# Shaping a nanobody against a PilZ domain-containing protein

An arginine, with its long hydrocarbon stem and positively charged tip, stands out on a strand of our target, a PilZ domain-containing protein from Subtercola. The same site includes a second arginine and loops bearing valine and glycine.

Target sequence: MLARRTSAPPSSLRPMPPPAPTSNPDAEPAYAVPLRVDRGAAPVYRIINVGHEPLDGLTFSLIGSGVMQTGSPRRLDVGGTLDVIIRGEDLARRSVLVVRWFRPSGDEYLWRVSF

Starting nanobody: EVKLVESGGGLVQPGGSLRLSCAASGSLSSFVLVGWYRQTPGKQRDLVADITINGNTIYGDSVKGRFTISRDNTKNTVYLQMNSLKPEDTAVYYCYGVDHDNNEYWGQGTQVTVSS

Structure prediction before any mutation:
């Protein structure tokens, strides 16, 4: 599963990206999602950094039905874990968890997680 | 290629103890996460316990306080100490690991039977 690097939305100050004549970190090859979600102890969902580097600014958003306890953005070191409590009926059908993080490079990524 | 090999299963009386071992053929650092699932016939595998490369642990609700997961980096082995065993703990116990690319690896399973 591949994480999509977020980019700034198009604006009047940022036309369509130019052809790749510039060195652009955004052109980095596919980046595998470095997170695992353990659903086995619902309503507690454990997020684990299973990648190669620490992640910063880890935050969560719940789209759809349900209630999520939220906290401040977290740093998550390799092998580190974070619990998110999410309650609701039929979360797998009615809801999506969006996970946001930053790599050490400062690049922002989003991952849509189905329950 | 890295492999996981379980040992230590067997027959034990209720209230007894058993220690499972899971040896990695390479370094445990190949895995960000290692641990144990168990399965009874006709049911899905349930999380028993796991431990991350930096020592964080989690336990299934039914085994908390009775089971302890640990790792020995010098032997590249993860242990599951099972105390106060109950007939409900009877299952095939599978070692598993997750590498740094989120690939899962599973052992062959070892039978644990708790019976008088």
């Amino acid at each position: 599963m591949l994480a999509r690097r977020t980019s700034a939305p198009p604006s009047s100050l940022r036309p369509m990206p130019p052809p790749a004549p510039t060195s652009n970190p955004d052109a980095e090859p596919a980046y595998a999602v470095p997170l695992r979600v353990d659903r086995g102890a619902a309503p507690v969902y454990r997020i684990i950094n299973v990648g190669h580097e620490p992640l910063d600014g880890l935050t969560f958003s719940l789209i759809g039905s349900g209630v999520m306890q939220t906290g401040s953005p977290r740093r998550l070191d390799v092998g580190g874990t974070l619990d998110v409590i999410i309650r609701g009926e039929d979360l797998a059908r009615r809801s999506v968890l969006v996970v946001r993080w930053f790599r050490p490079s400062g690049d922002e990524y989003l991952w849509r997680v189905s329950f | 290629e890295v492999k996981l090999v379980e040992s230590g299963g067997g027959l034990v009386q209720p209230g007894g103890s058993l220690r499972l071992s899971c040896a990695a053929s390479g370094s445990l650092s190949s895995f960000v996460l290692v641990g144990w699932y168990r399965q009874t016939p006709g049911k899905q595998r349930d999380l028993v316990a796991d431990i991350t490369i930096n020592g964080n642990t989690i336990y299934g609700d039914s085994v908390k306080g009775r089971f302890t997961i640990s790792r020995d980096n010098t032997k590249n082995t993860v242990y599951l100490q099972m105390n106060s065993l109950k007939p409900e703990d009877t299952a095939v116990y599978y070692c598993y690991g997750v590498d740094h690319d989120n690939n899962e690896y599973w052992g062959q399973g070892t039978q644990v039977t708790v019976s008088s």

All structures and binding effects described here are inferred by computation, not observed. Numbering is sequential along each chain and follows no antibody scheme. Each step mutates the reference, the best binder so far, and is compared with it.

## Step 1: Ile58Thr

The model output for Ile58Thr is greatly improved binding. The starting nanobody has no reliable placement on the target, whereas Thr58, in CDR2, lies against target Arg46 and hydrogen-bonds to it. Threonine keeps isoleucine's branched shape but offers a hydroxyl, which probably suits this charged neighbor. The mutant becomes the reference.

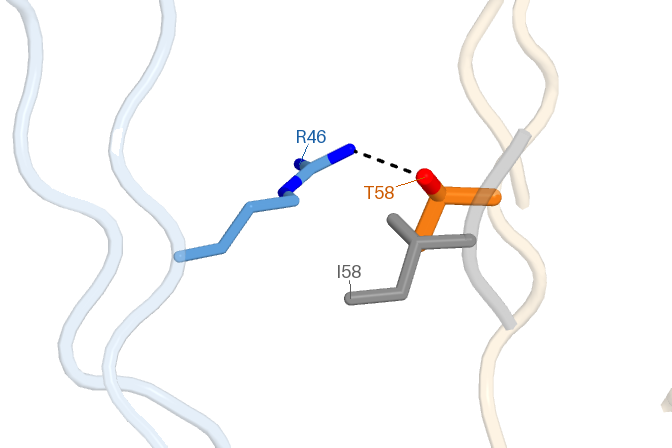
Ile58Thr beside target Arg46, with the old side chain gray, the new one orange and the target blue. Here and below, any dashes link polar atoms that lie close in one sampled model; the discussion ignores those that don't recur across predictions.

## Step 2: Asp101Asn + Asn102Ile

Modeled here is Asp101Asn + Asn102Ile, which appears to impair binding severely. In the reference's CDR3, Asp101 grazes target Val50 and His52, and Asn102 rests on Val50. The mutant has no dependable pose, and we cannot separate the effect of the lost charge from that of the lost amide.

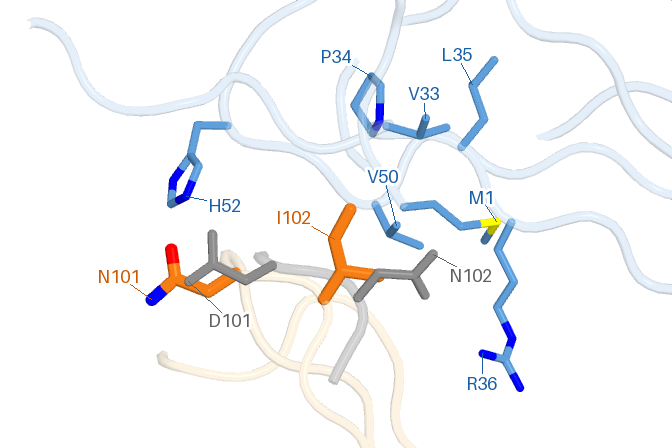
Asp101Asn + Asn102Ile overlaid on the reference pose, near target Val33, Val50 and His52.

## Step 3: Asn103Leu

It would seem that Asn103Leu leaves predicted affinity about where it was. Neither side chain at this CDR3 position makes lasting contact with the target, which may explain the indifference. The reference keeps Asn103.

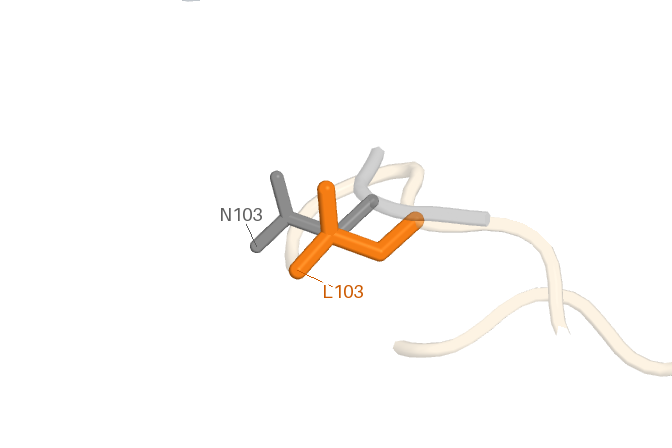
Asn103Leu, with no target residue near enough to draw.

## Step 4: Val98Thr

For predicted binding, Val98Thr is highly detrimental. Val98, in CDR3, sits against target Arg36 and Val50, and the mutant cannot be placed with confidence. Threonine is nearly the same size, so the likely problem is a hydroxyl where nonpolar packing is preferred.

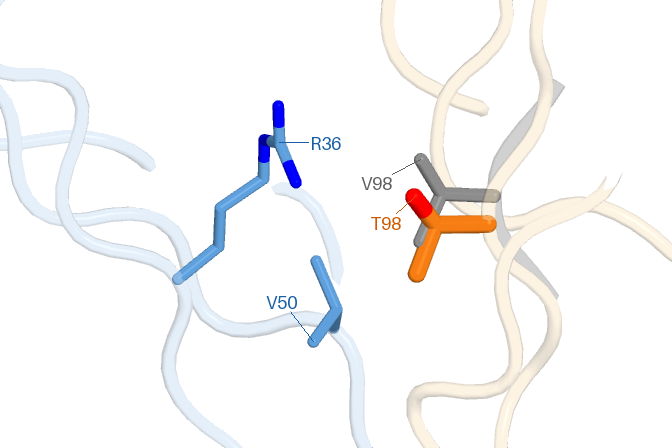
Val98Thr with target Arg36 and Val50.

## Step 5: Asn56Leu

After Asn56Leu, the binder is expected to hold on about as tightly as the reference does. This CDR2 position trades a hydrogen bond to the target's Gly79 backbone for packing on Thr81, while the binder's His100 backbone gains a bond to target His52. The changes may offset each other; Asn56 stays.

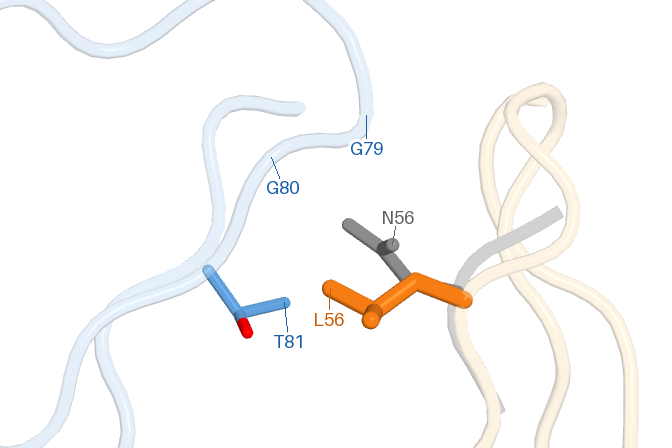
Asn56Leu with target Gly79, Gly80 and Thr81.

## Step 6: Val98Pro

For Val98Pro, the model returns greatly impaired binding. Valine's fit against target Arg36 and Val50 again gives way to an uncertain pose. Proline is nonpolar but restricts the backbone, suggesting that shape matters here as well as polarity.

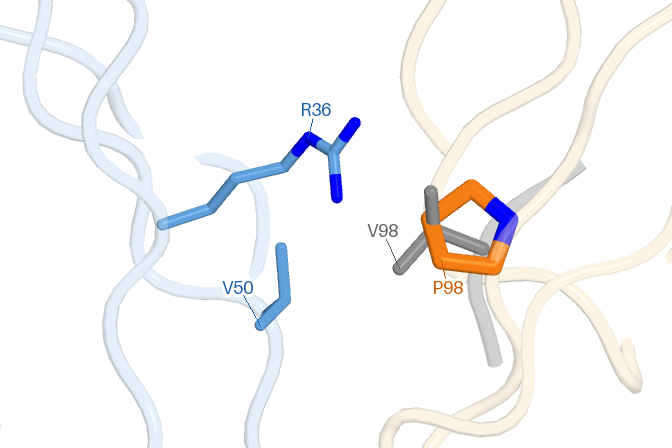
Val98Pro overlaid on the reference pose, with target Arg36 and Val50.

## Step 7: Leu33Arg

Leu33Arg, as modeled, appears to weaken binding sharply. Leu33, in CDR1, only brushes target Arg36 and Ile48, yet its replacement leaves no credible complex. A long, positive side chain plausibly fits poorly so near the target's arginines.

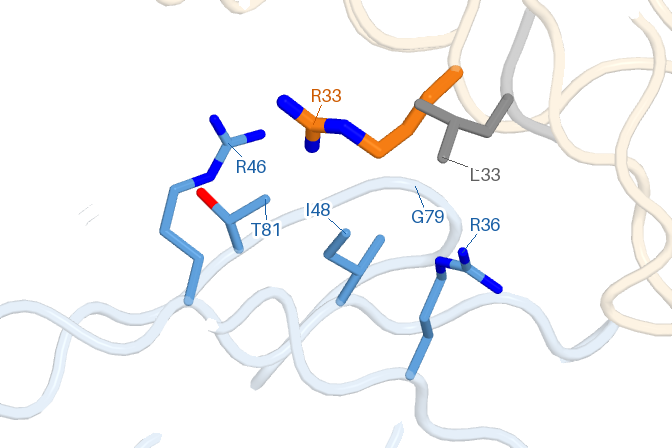
Leu33Arg with target Arg36, Arg46 and Ile48.

## Step 8: Thr52Ile

Thr52Ile would seem to leave computed affinity far lower. Thr52, in CDR2, touches target Gly79 and hydrogen-bonds to its backbone; isoleucine keeps only the packing. Binder Asn56 also loses its bond to Gly79, and binder Asn54 stops packing there and shifts its bond from target Val78 to Gly79. The hydroxyl seems to organize this network, and a new bond from binder Asn102 to target Val33 does not compensate.

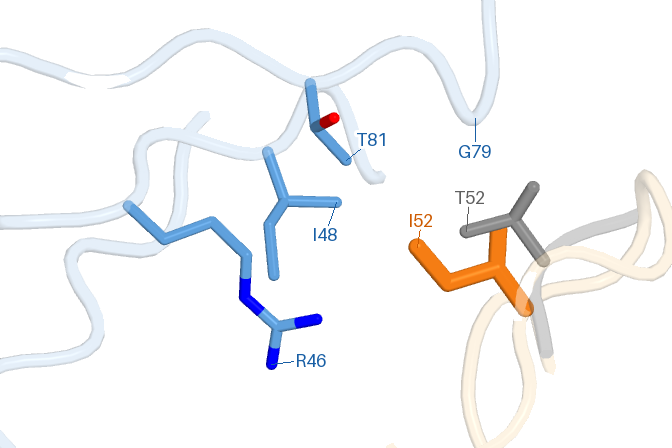
Thr52Ile with target Ile48, Gly79 and Thr81.

## Step 9: His100Arg

For modeled binding, His100Arg is detrimental. His100, in CDR3, lies against target Gly51 and His52 and hydrogen-bonds to the Gly51 backbone. Arginine still touches His52 and bonds to it through its own backbone, but abandons Gly51. The compact ring may fit this loop better.

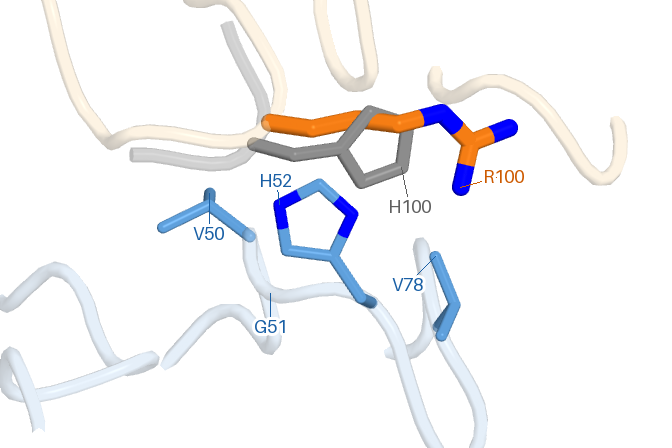
His100Arg with target Val50, Gly51 and His52.

## Step 10: Ile53Leu + Asn56Asp

After Ile53Leu + Asn56Asp, the predicted grip roughly matches that of the reference. In CDR2, Ile53 skims target Val78 and Gly79, whereas leucine settles against Val78. Aspartate loses Asn56's bond to target Gly79 and only grazes Gly79 through Thr81. Binder His100 gains a bond to the target's Val50 backbone. Gains and losses may cancel, and neither mutation is kept.

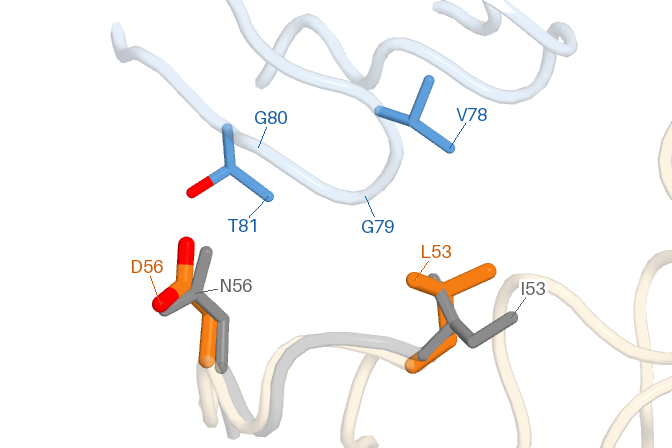
Ile53Leu + Asn56Asp with target Val78 through Thr81.

## Step 11: Asn54Ala + Tyr96Glu

The model output for Asn54Ala + Tyr96Glu is improved binding. In CDR2, alanine gives up a hydrogen bond to the target's Val78 backbone but stays against Gly79. In CDR3, Tyr96 has no stable contact, whereas Glu96 forms a salt bridge with target Arg36. Binder Leu33 now packs against that arginine as Glu104 ceases to, and the binder's His100 backbone bonds to target His52. The charge pair is an attractive explanation, but neither mutation is tested alone. Both enter the reference.

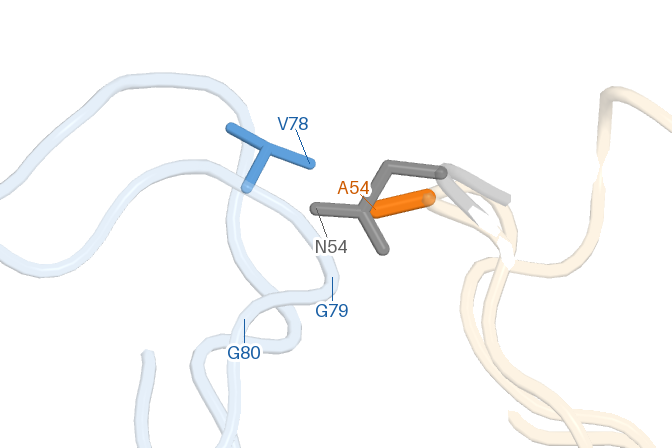
Asn54Ala with target Val78, Gly79 and Gly80.

## Step 12: Val32Pro

The mutation modeled here is Val32Pro, and it appears to enhance binding. Both side chains rest on target Val50. Binder Leu33 now reaches Val50 too, although the His100 backbone loses its bond to target His52. Proline may hold CDR1 in a favorable shape, and it is carried forward.

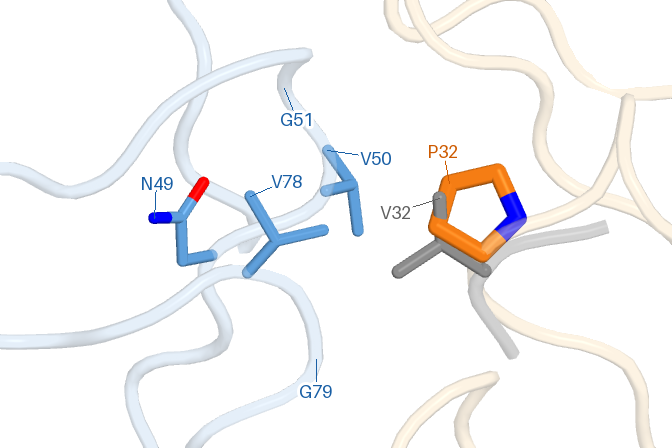
Val32Pro with target Asn49, Val50 and Gly51.

## Step 13: Leu33Phe + Val98Met

It would seem that Leu33Phe + Val98Met leaves predicted affinity much lower. Leu33 and Val98 both nestle against target Arg36 and Val50, and the mutant has no trustworthy pose. Either larger side chain, or both, could crowd this patch.

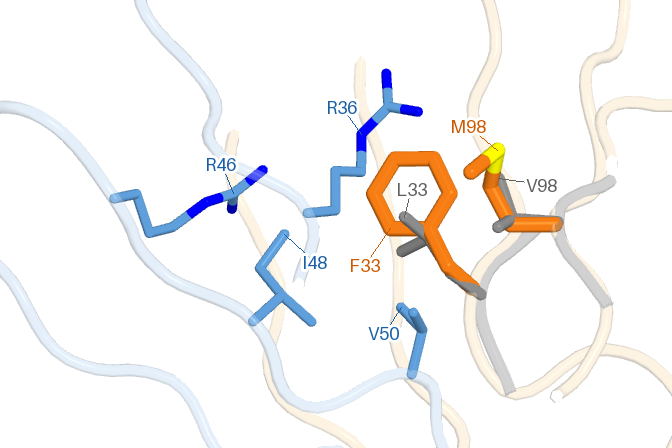
Leu33Phe + Val98Met with target Arg36, Ile48 and Val50.

## Step 14: Thr52Arg + Asp101Lys

For computed binding, Thr52Arg + Asp101Lys is very harmful. In the reference, Thr52 bonds to target Gly79 and Asp101 lightly touches target Ala32 and His52; the mutant finds no convincing position. Losing the hydroxyl and adding positive charge against an arginine-bearing surface are both plausible causes.

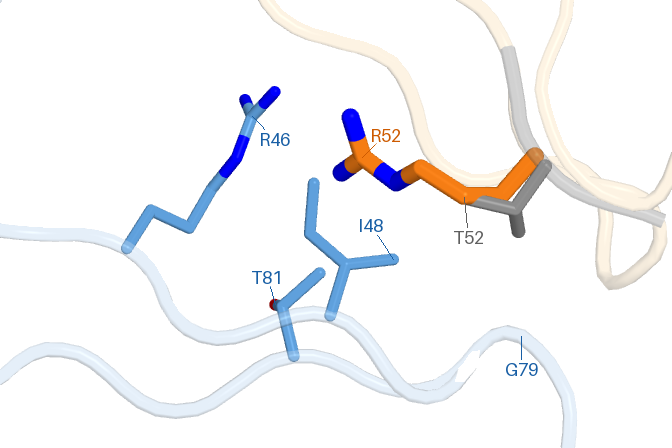
Thr52Arg with target Arg46, Ile48 and Gly79.

## Step 15: Leu33Met + Asp50Glu

After Leu33Met + Asp50Glu, the binder is predicted to hold on far more loosely than the reference does. Methionine retains contact with target Arg36 but not Val50. Binder Asp50, in CDR2, forms a salt bridge with target Arg46, whereas the longer glutamate instead approaches target Asp38, probably causing repulsion. New contacts from binder Asn56 to target Thr81 and binder Thr57 to target Arg46 fail to offset the combined cost.

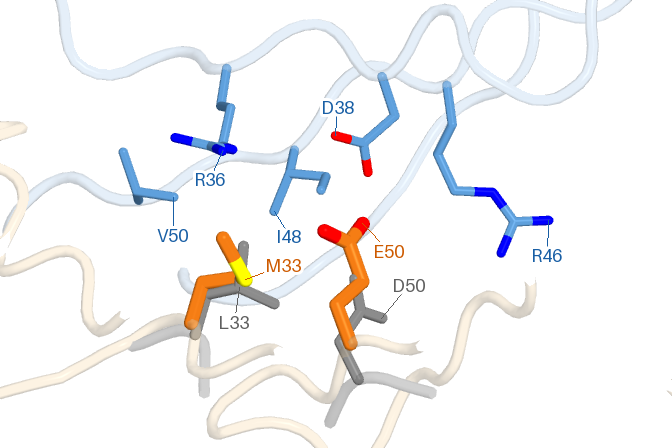
Leu33Met + Asp50Glu with target Arg36, Asp38, Arg46 and Val50.

## Step 16: Leu33Tyr + Asp101Pro

For Leu33Tyr + Asp101Pro, the model reports much poorer binding. Tyrosine keeps target Arg36 but exchanges Val50 for Ile48, and proline brushes target Ala32 while losing His52. Binder Asp50 now lies near the like charge of target Asp38. The interface may have shifted, though we cannot say which mutation is responsible.

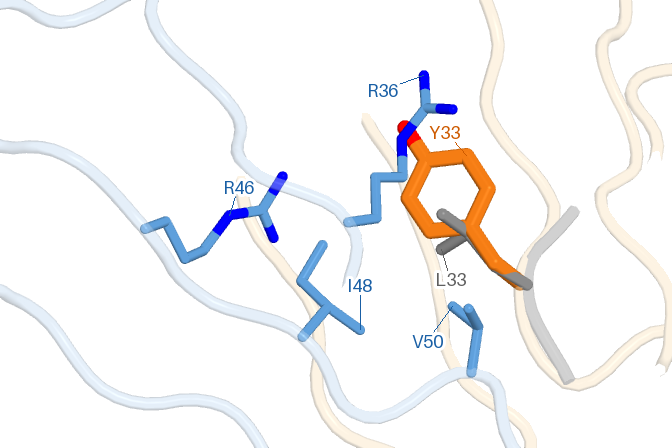
Leu33Tyr with target Arg36, Ile48 and Val50.

## Step 17: Asn102Leu

Modeling Asn102Leu suggests that it impairs binding. In the current reference, Asn102 hydrogen-bonds to the backbone of target Val33 and Leu35 and touches Val50. Leucine packs against target Leu35, Arg36 and Val50 but cannot make those bonds, and binder Leu33 and Val98 lose Val50. Added nonpolar surface seems a poor substitute for the amide.

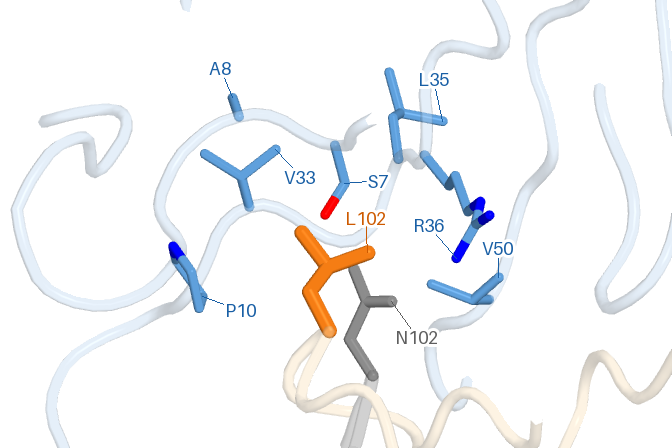
Asn102Leu with target Val33, Leu35, Arg36 and Val50.

## Step 18: His100Arg + Asn102Ser

His100Arg + Asn102Ser would seem to lower predicted affinity. Arginine keeps the bond to target Gly51 and the contact with His52, but loses the Val50 bond and Gly51 packing. The shorter serine retains only the bond to target Val33. Binder Val98 also leaves target Arg36, and binder Asp50 nears target Asp38. Since His100Arg is unfavorable alone in step 9, serine's share is uncertain.

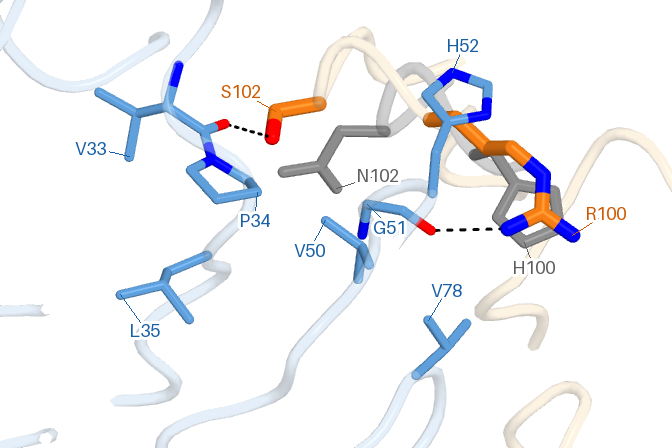
His100Arg + Asn102Ser with target Val33, Leu35, Gly51 and His52.

## What this target wants from a binder

The best design comes from step 12 and carries Val32Pro + Asn54Ala + Ile58Thr + Tyr96Glu. It has a confidently modeled interface and is predicted to bind far better than the start.

Final nanobody: EVKLVESGGGLVQPGGSLRLSCAASGSLSSFPLVGWYRQTPGKQRDLVADITIAGNTTYGDSVKGRFTISRDNTKNTVYLQMNSLKPEDTAVYYCEGVDHDNNEYWGQGTQVTVSS

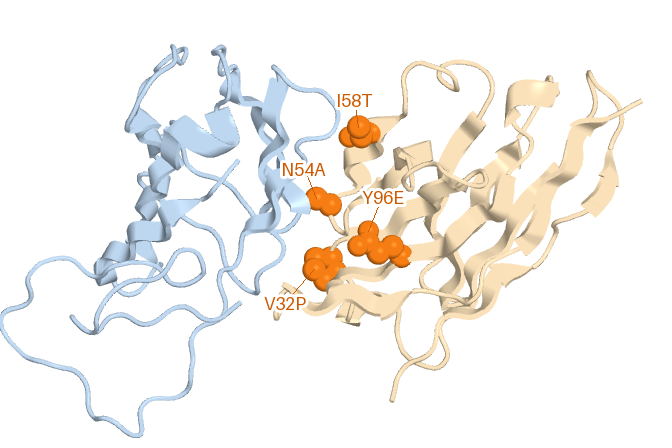
The final complex, with the target pale blue, the binder pale orange and side chains that differ from the start as orange spheres.

The predictions favor acidic and hydroxyl partners for the target's arginines. Target Arg36 forms salt bridges with binder Glu96 and Glu104 and a hydrogen bond with framework Tyr37, while target Arg46 pairs with binder Asp50 and Thr58. Around target Val50, they favor modestly sized nonpolar side chains: binder Pro32, Leu33 and Val98.

They also favor compact polar groups that reach the target's backbone: binder Thr52 to Gly79, His100 to Val50 and Gly51, and Asn102 to Val33 and Leu35. Binder positions 53, 56 and 103 tolerate the replacements tried.

The computed results argue against a hydroxyl or proline at binder position 98, arginine at 33 or 100, and nonpolar replacements at 52 or 102. Extra bulk at 33 and a longer acid at 50 also look unfavorable, although that evidence comes only from paired mutations.